# Mutating a helical minibinder against immunity protein 21

The target was immunity protein 21 of a Micromonosporaceae polymorphic toxin system, possibly a single domain of it.

Target sequence: MTFAMVDYHGHCETLSDPADAADWFDEQAGTIMSHGGSGQVIRFGRADGATELRVDIDVDVDLAALCWVADGAHAVEFDPVAAITVLESPDTGLITVPASRARVRAATARQAVLEYVTTGQRPTCVTWVRDPDHPDEPG

Starting binder sequence: GKKEREQFLAFLIDIAFNLMKKIEERDPSYDEKFESAYKQLRKYAVLARSLDEEEYKEIIEKVKEIIKELIEILKQ

Predicted starting complex, target first:
């Protein structure tokens, strides 16, 4: 089973195995974005499929939001600390990811990505919650 | 400063990526034609934090030239 990483421009990179995925994730997440920080959206899915795991991450402040696109669940590791600003896409530009969603550290997001590209399933290394105040939406 | 150089380089690379996407939307045959340019620009984005001033000036000029070529394609 082959997976893909999609950057905020929509460029798709095929991921061959977990070590390859780790290298691509680290390289992408560490890239300086046009707003002067590292805040960005990186998407993961099957190589020929839609996004299944969405990662809104800023490694400069060590915060990320994980979204399981099928049901809109988000990952939680700690109580809200801070919002982050990320480049979502060329069309939407900069967005704010609220503190209620940016609930994991960058290392935890990395671990979740590696688990996803190993199993093809929602990562089990984090706790997932649905936001009762938001409707179920596809990612 | 160093942060300002990194941000400006990232800004120019972002312009190039967006132009490439606009061209590919108009004519999908460019996807293959842009593969080399995409790889080169991605390499520059990765290196941005480690460039010295001379390397930065050289790479900025290369990215500007890529942008110029992309703009000419869009004018066609």

The site combined target strand residues (Asp7, His11, Glu13), a helix (Trp24, Glu27, Gln28) and loops carrying His9, Thr31 to Ser38, and Asp60. The binder faced it with its first two helices. All structures and binding outcomes here were computed rather than measured. Each design was compared with its parent, the best design up to that point, and all mutations were in the binder.

## Ala10Phe/Val46Tyr

Ala10Phe/Val46Tyr was expected to be a much weaker binder than the starting design. Ala10 had nestled against target Ile32 and Met33, and Val46 against target Glu27. The variant had no reliable pose, perhaps because one or both rings were too bulky.

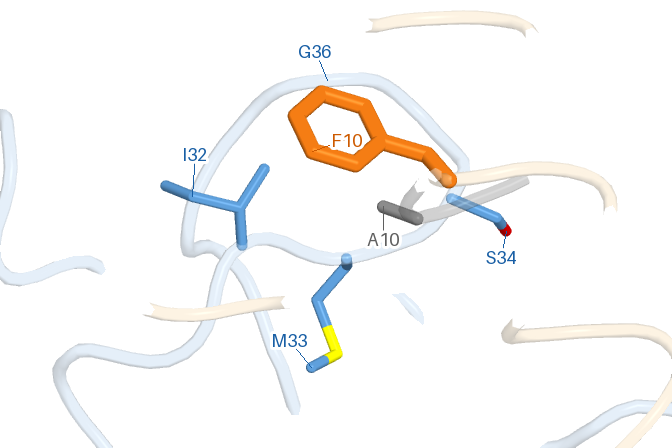
Ala10Phe beside target Ile32, Met33 and Ser34, with the old side chain gray, the new one orange and target residues blue. Throughout, dashed lines are the polar contacts of just the one model drawn; the discussion ignores those that don't recur across predictions.

## Gln7Ser/Arg49Lys

A much weaker binder was also expected from Gln7Ser/Arg49Lys. Gln7 had hydrogen-bonded to the backbone of target Ser34, while Arg49 touched target Ile32, hydrogen-bonded to Ser38 and formed a salt bridge with Asp60. No dependable pose emerged. Lysine keeps the charge but lacks arginine's branched hydrogen-bonding group, and serine has less reach than glutamine.

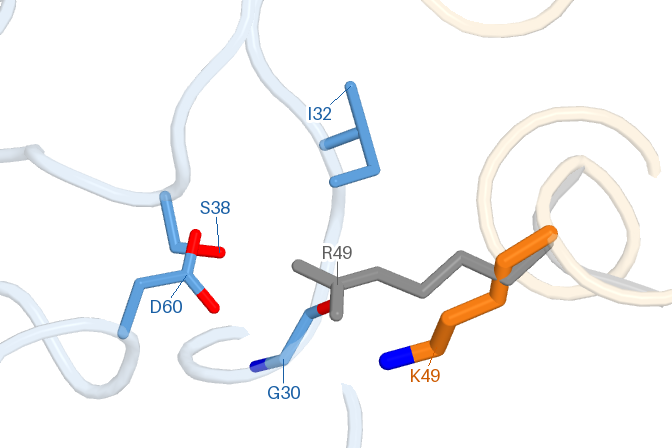
Arg49Lys laid onto the parent's pose, near target Ile32, Ser38 and Asp60.

## Glu6Tyr/Ala10Glu

Glu6Tyr/Ala10Glu was expected to bind far more weakly, and its placement was uncertain. Glu6 had only grazed target Ile32, so the likelier cause was putting a charge at position 10, against the hydrophobic target Ile32 and Met33.

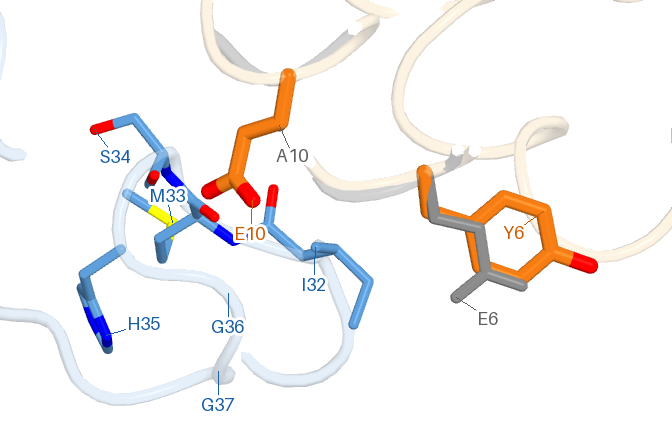
Glu6Tyr/Ala10Glu laid onto the parent's pose, along target Ile32 to Gly37.

## Ala10Gly/Phe11Leu

With Ala10Gly/Phe11Leu, a weaker binder was expected, again without a settled pose. Phe11 had scarcely reached target Ser34. Glycine removed the methyl group that met target Ile32 and Met33, and may also have loosened the helix.

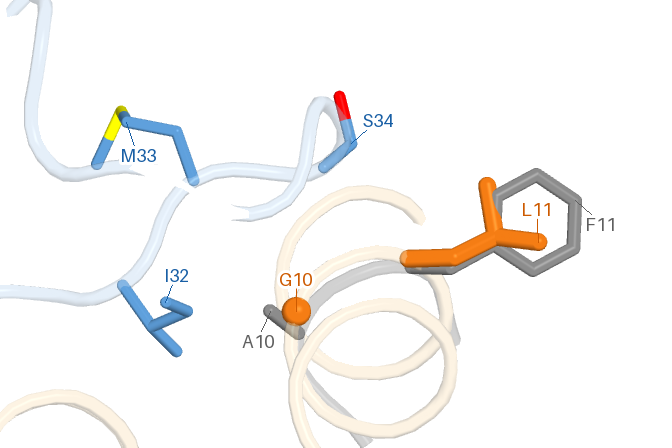
Ala10Gly/Phe11Leu beside target Ile32, Met33 and Ser34.

## Tyr38Phe/Arg49Glu

Tyr38Phe/Arg49Glu made for a much weaker predicted binder that could not be placed reliably. Tyr38 had rested on target His11 and hydrogen-bonded to Asp7, which phenylalanine's side chain cannot do. Glu49 would probably repel target Asp60, arginine's former partner.

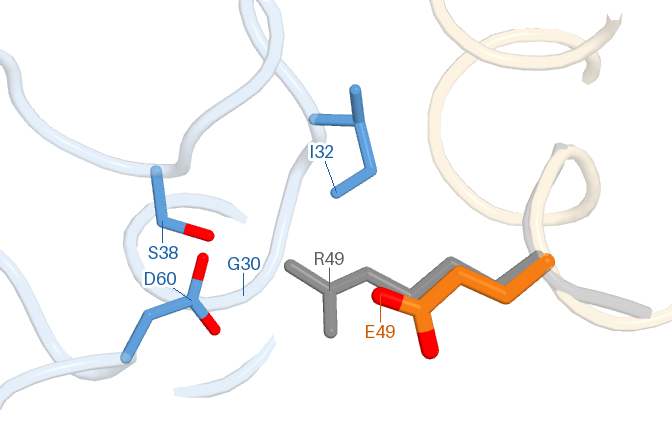
Arg49Glu laid onto the parent's pose, near target Ile32, Ser38 and Asp60.

## Gln7Arg/Arg49Pro

Far weaker binding was expected for Gln7Arg/Arg49Pro. Proline cannot form the salt bridge to target Asp60 and tends to break helices. Without a trustworthy pose, the effect of arginine near target Ser34 to Gly36 remained unknown.

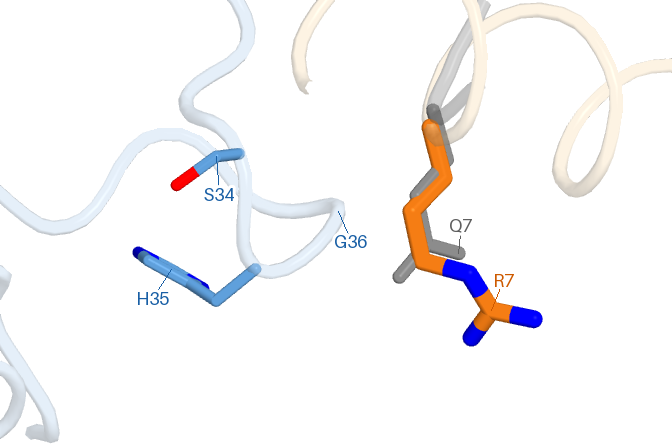
Gln7Arg beside target Ser34, His35 and Gly36.

## Gln7Tyr/Arg49Leu

Gln7Tyr/Arg49Leu was likewise expected to be a much weaker binder, with no clear pose. Leucine suits a helix but offers no polar group to target Ser38 or Asp60. Tyrosine may also have crowded the target loop where Gln7 had sat.

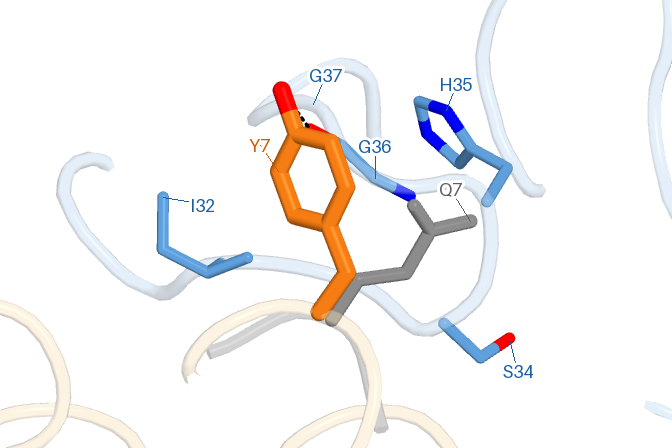
Gln7Tyr near target Ile32 and Ser34 to Gly37.

## Glu35Gln/Tyr38Phe

The expectation for Glu35Gln/Tyr38Phe was a weaker binder, and its pose was unresolved. Glu35 had only brushed target His11, so losing the Tyr38 hydroxyl and its bond to target Asp7 seemed the more plausible cause.

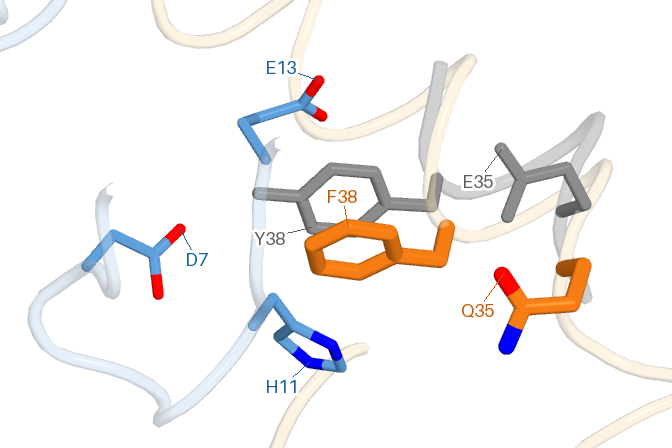
Glu35Gln/Tyr38Phe beside target Asp7, His11 and Glu13.

## Phe17Met/Lys39Arg

Phe17Met/Lys39Arg was expected to be a stronger binder and became the parent. Met17 lay against target His9, as phenylalanine had. Where Lys39 had made no lasting contact, Arg39 formed a salt bridge with target Glu13 and leaned on Trp24. Arginine suits such acidic and aromatic neighbors, though either mutation could have contributed.

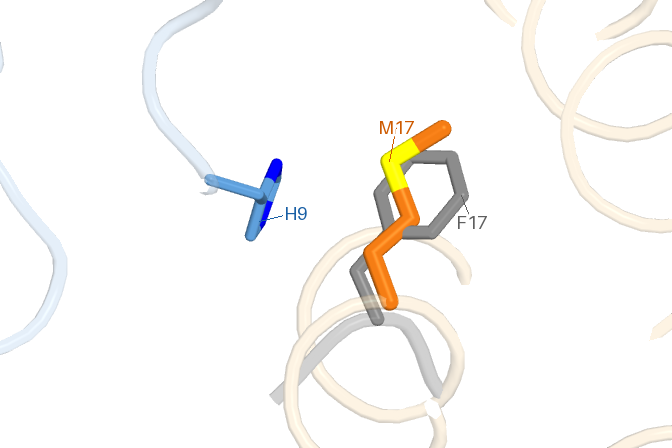
Phe17Met against target His9.

## Phe11Trp/Arg49Tyr

Phe11Trp/Arg49Tyr yielded a far weaker predicted binder with no convincing pose. Tyrosine lacks the charge Arg49 had offered target Asp60, while tryptophan added bulk where Phe11 had hardly met target Ser34.

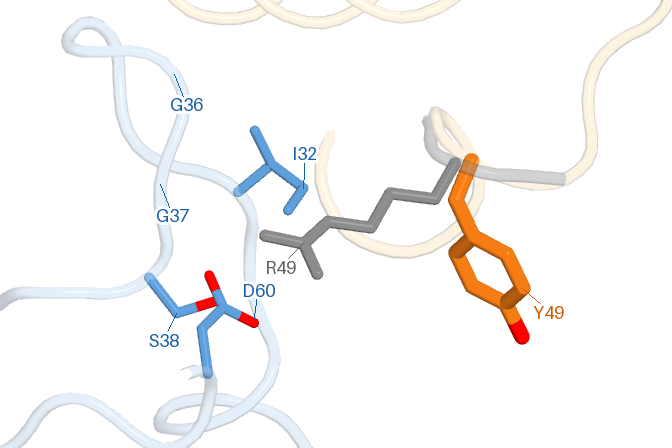
Arg49Tyr near target Ile32, Ser38 and Asp60.

## Gln7Leu/Lys43Arg

A stronger binder was expected from Gln7Leu/Lys43Arg, and both mutations were kept. Leu7 gave up the hydrogen bond to target Ser34 and only skimmed that loop, but Arg43, unlike the lysine, formed a salt bridge with target Glu27.

Elsewhere, binder Arg42 paired with target Glu13, binder Ala45 made a backbone hydrogen bond with target Ile32, and binder Val46 reached target Thr31. Contacts with target Met33, Pro90 and Ser38 were lost. A better-seated second helix may have outweighed those losses.

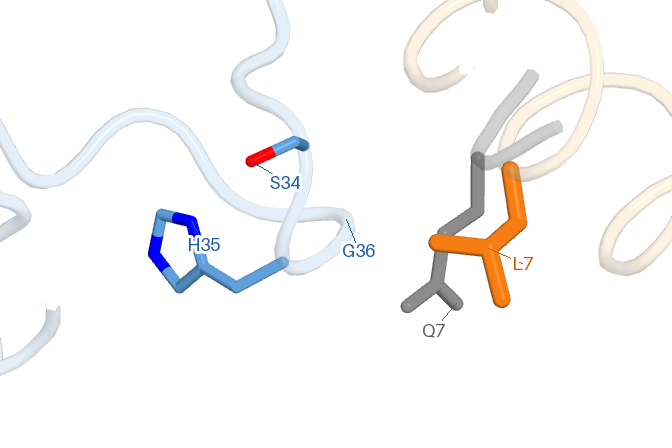
Gln7Leu beside target Ser34, His35 and Gly36.

## Arg39Glu

Arg39Glu alone was expected to give a much weaker binder, and left the pose in doubt. In this parent, Arg39 had rested on target Trp24. Glutamate was probably repelled by the nearby target Glu13 and Glu27.

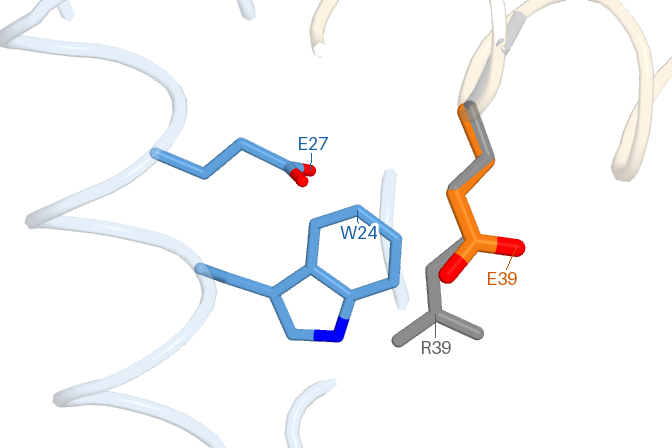
Arg39Glu laid onto the parent's pose, near target Trp24 and Glu27.

## Tyr38Trp

Tyr38Trp was expected to be a stronger binder and was carried forward. By now, Tyr38 had only been stacking against target His11. Tryptophan covered both target His9 and His11 and hydrogen-bonded to His11, while binder Lys21 gained contact with target His9. A broader ring that could still donate a hydrogen bond apparently suited these histidines.

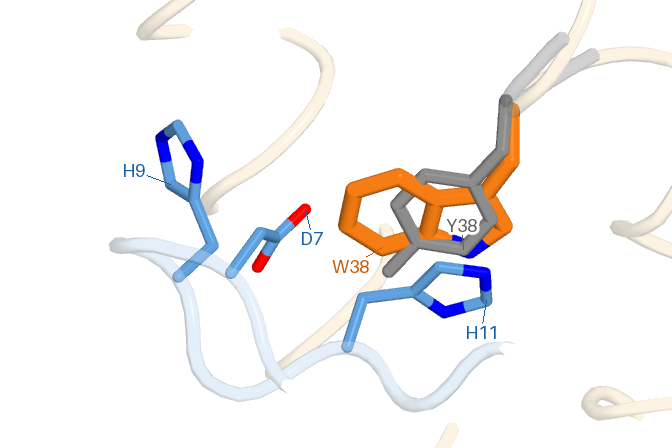
Tyr38Trp beside target Asp7, His9 and His11.

## Ala10Gly/Lys21Glu

For Ala10Gly/Lys21Glu, the prediction was a far weaker binder. Gly10 lost alanine's close contact with target Ile32, and Glu21 lost lysine's packing on target His9 and hydrogen bond to the Gly10 backbone. Glutamate cannot donate that bond. Binder Arg42 also parted from target Glu27, and new contacts with target His9 and Ser38 evidently did not compensate.

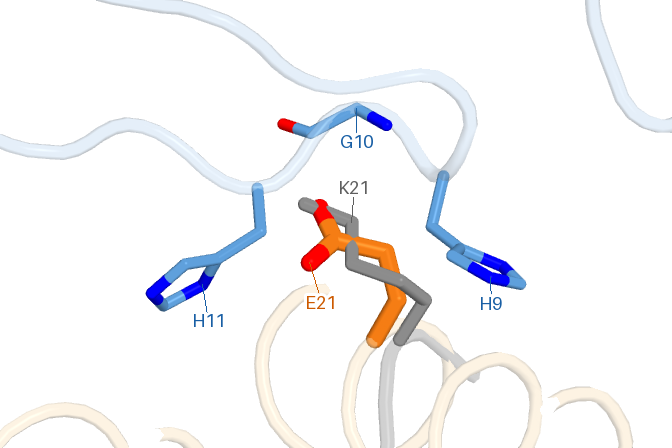
Lys21Glu beside target His9, Gly10 and His11.

## Met17Tyr/Trp38Gln

Met17Tyr/Trp38Gln was expected to be a much weaker binder and had no well-defined pose. Both original residues had touched target His9. Glutamine probably could not replace tryptophan's broad surface, and tyrosine may have fitted less easily than flexible methionine.

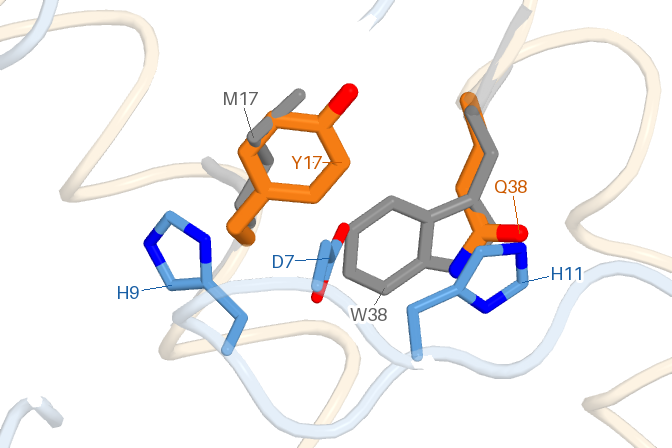
Met17Tyr/Trp38Gln laid onto the parent's pose, near target Asp7, His9 and His11.

## Asp14Asn/Arg49His

Predicted binding fell sharply with Asp14Asn/Arg49His, and no reliable pose remained. Asp14 had hydrogen-bonded to target His9, while Arg49 engaged target Ile32, the Gly36 backbone and Asp60. Both mutations removed a charge, and histidine was probably too short to span those partners.

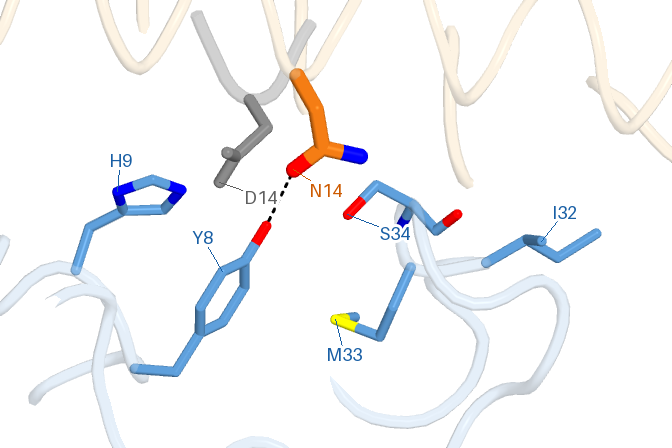
Asp14Asn near target His9, Met33 and Ser34.

## Leu7Tyr/Asp14Ser

Leu7Tyr/Asp14Ser was expected to be a far weaker binder. Tyr7 met target Gly36 instead of His35. Ser14 lost aspartate's hydrogen bond to target His9 and its packing on Ser34, plausibly for lack of reach. Binder Lys21 also left target His9, and binder Glu35 came close to the like-charged target Glu13.

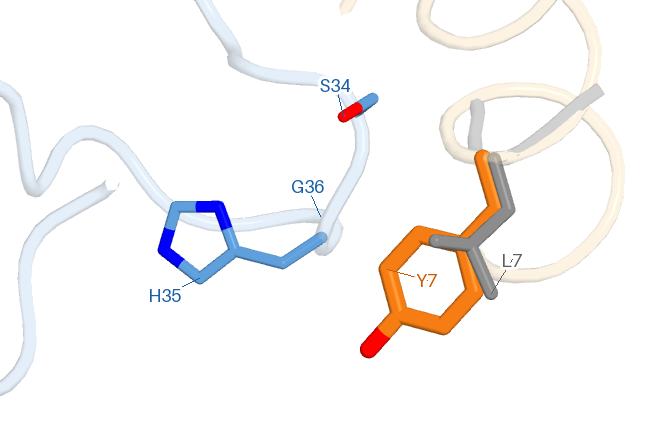
Leu7Tyr beside target Ser34, His35 and Gly36.

## Phe11Gln/Ala48Ile

Phe11Gln/Ala48Ile, expected to be a stronger binder, became the new parent. Phe11 had lacked a steady contact, whereas Gln11 touched target Ser34 and hydrogen-bonded to its backbone. Ile48 kept alanine's contact with target Ile32, using a larger hydrophobic side chain. Either could have helped, although binder Arg42 lost a salt bridge to target Asp7.

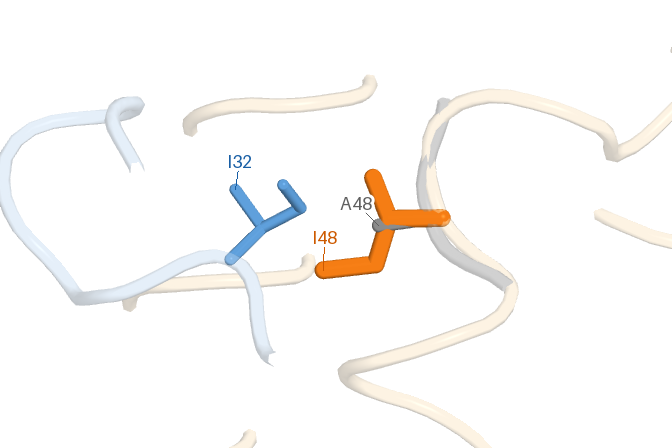
Ala48Ile against target Ile32.

## Gln11Lys/Glu35Ala

Gln11Lys/Glu35Ala was expected to bind about as well as its parent and was not kept. Lys11 reproduced glutamine's contacts with target Ser34, and position 35 had no steady partner before or after.

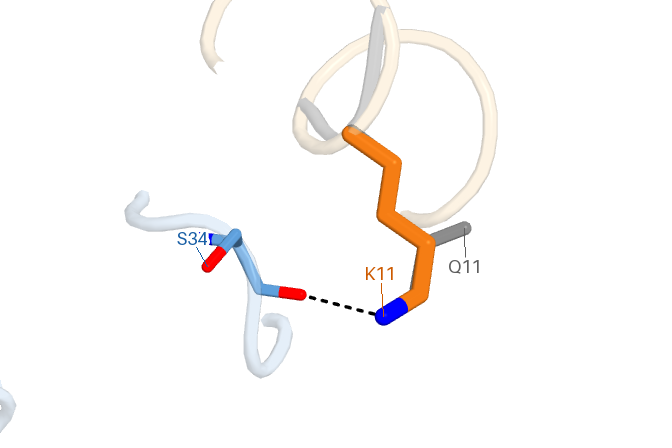
Gln11Lys beside target Ser34.

## The resulting design

The best design carried Gln7Leu/Phe11Gln/Phe17Met/Tyr38Trp/Lys39Arg/Lys43Arg/Ala48Ile. It was expected to be a much stronger binder than the start, and its interface was modelled with confidence.

Final binder sequence: GKKERELFLAQLIDIAMNLMKKIEERDPSYDEKFESAWRQLRRYAVLIRSLDEEEYKEIIEKVKEIIKELIEILKQ

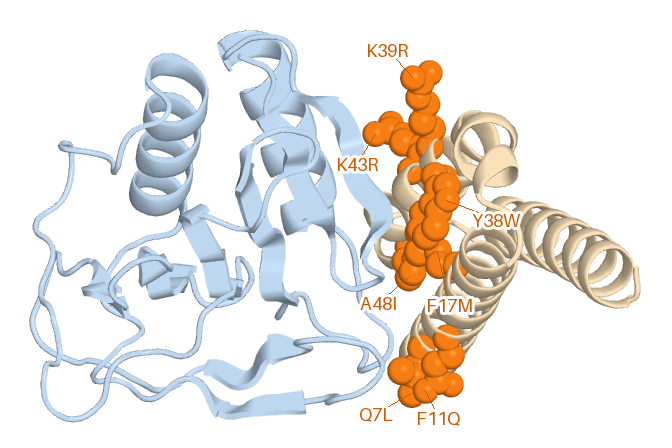
The final complex, with the target pale blue, the binder pale orange and side chains that differ from the start as orange spheres.

## What the predictions favored

Along the second helix, the predictions favored arginine facing the target's acidic residues. Binder Arg42 paired with target Glu13 and Glu27, and binder Arg49 with target Asp60. Every design replacing Arg49 fared far worse, though each carried a second mutation. Arg39 and Arg43 arrived in improved designs but showed no steady contacts in the final model. Even so, glutamate at 39 was strongly disfavored.

Around target His9 and His11, the predictions favored tryptophan at binder position 38, the only gain traced to a single mutation. Binder Met17 supplied packing there, while Asp14 and Lys21 supplied hydrogen bonds.

The target loop from Thr31 to His35 was best met by the binder's hydrophobic Leu7, Ala10, Ala45, Val46 and Ile48, plus a long hydrogen-bond donor at 11, either glutamine or lysine. Judging from paired mutations, the changes to avoid were bulk, charge or glycine at 10, replacing Asp14, putting an acid at 21, and removing the hydrogen-bonding ring at 38.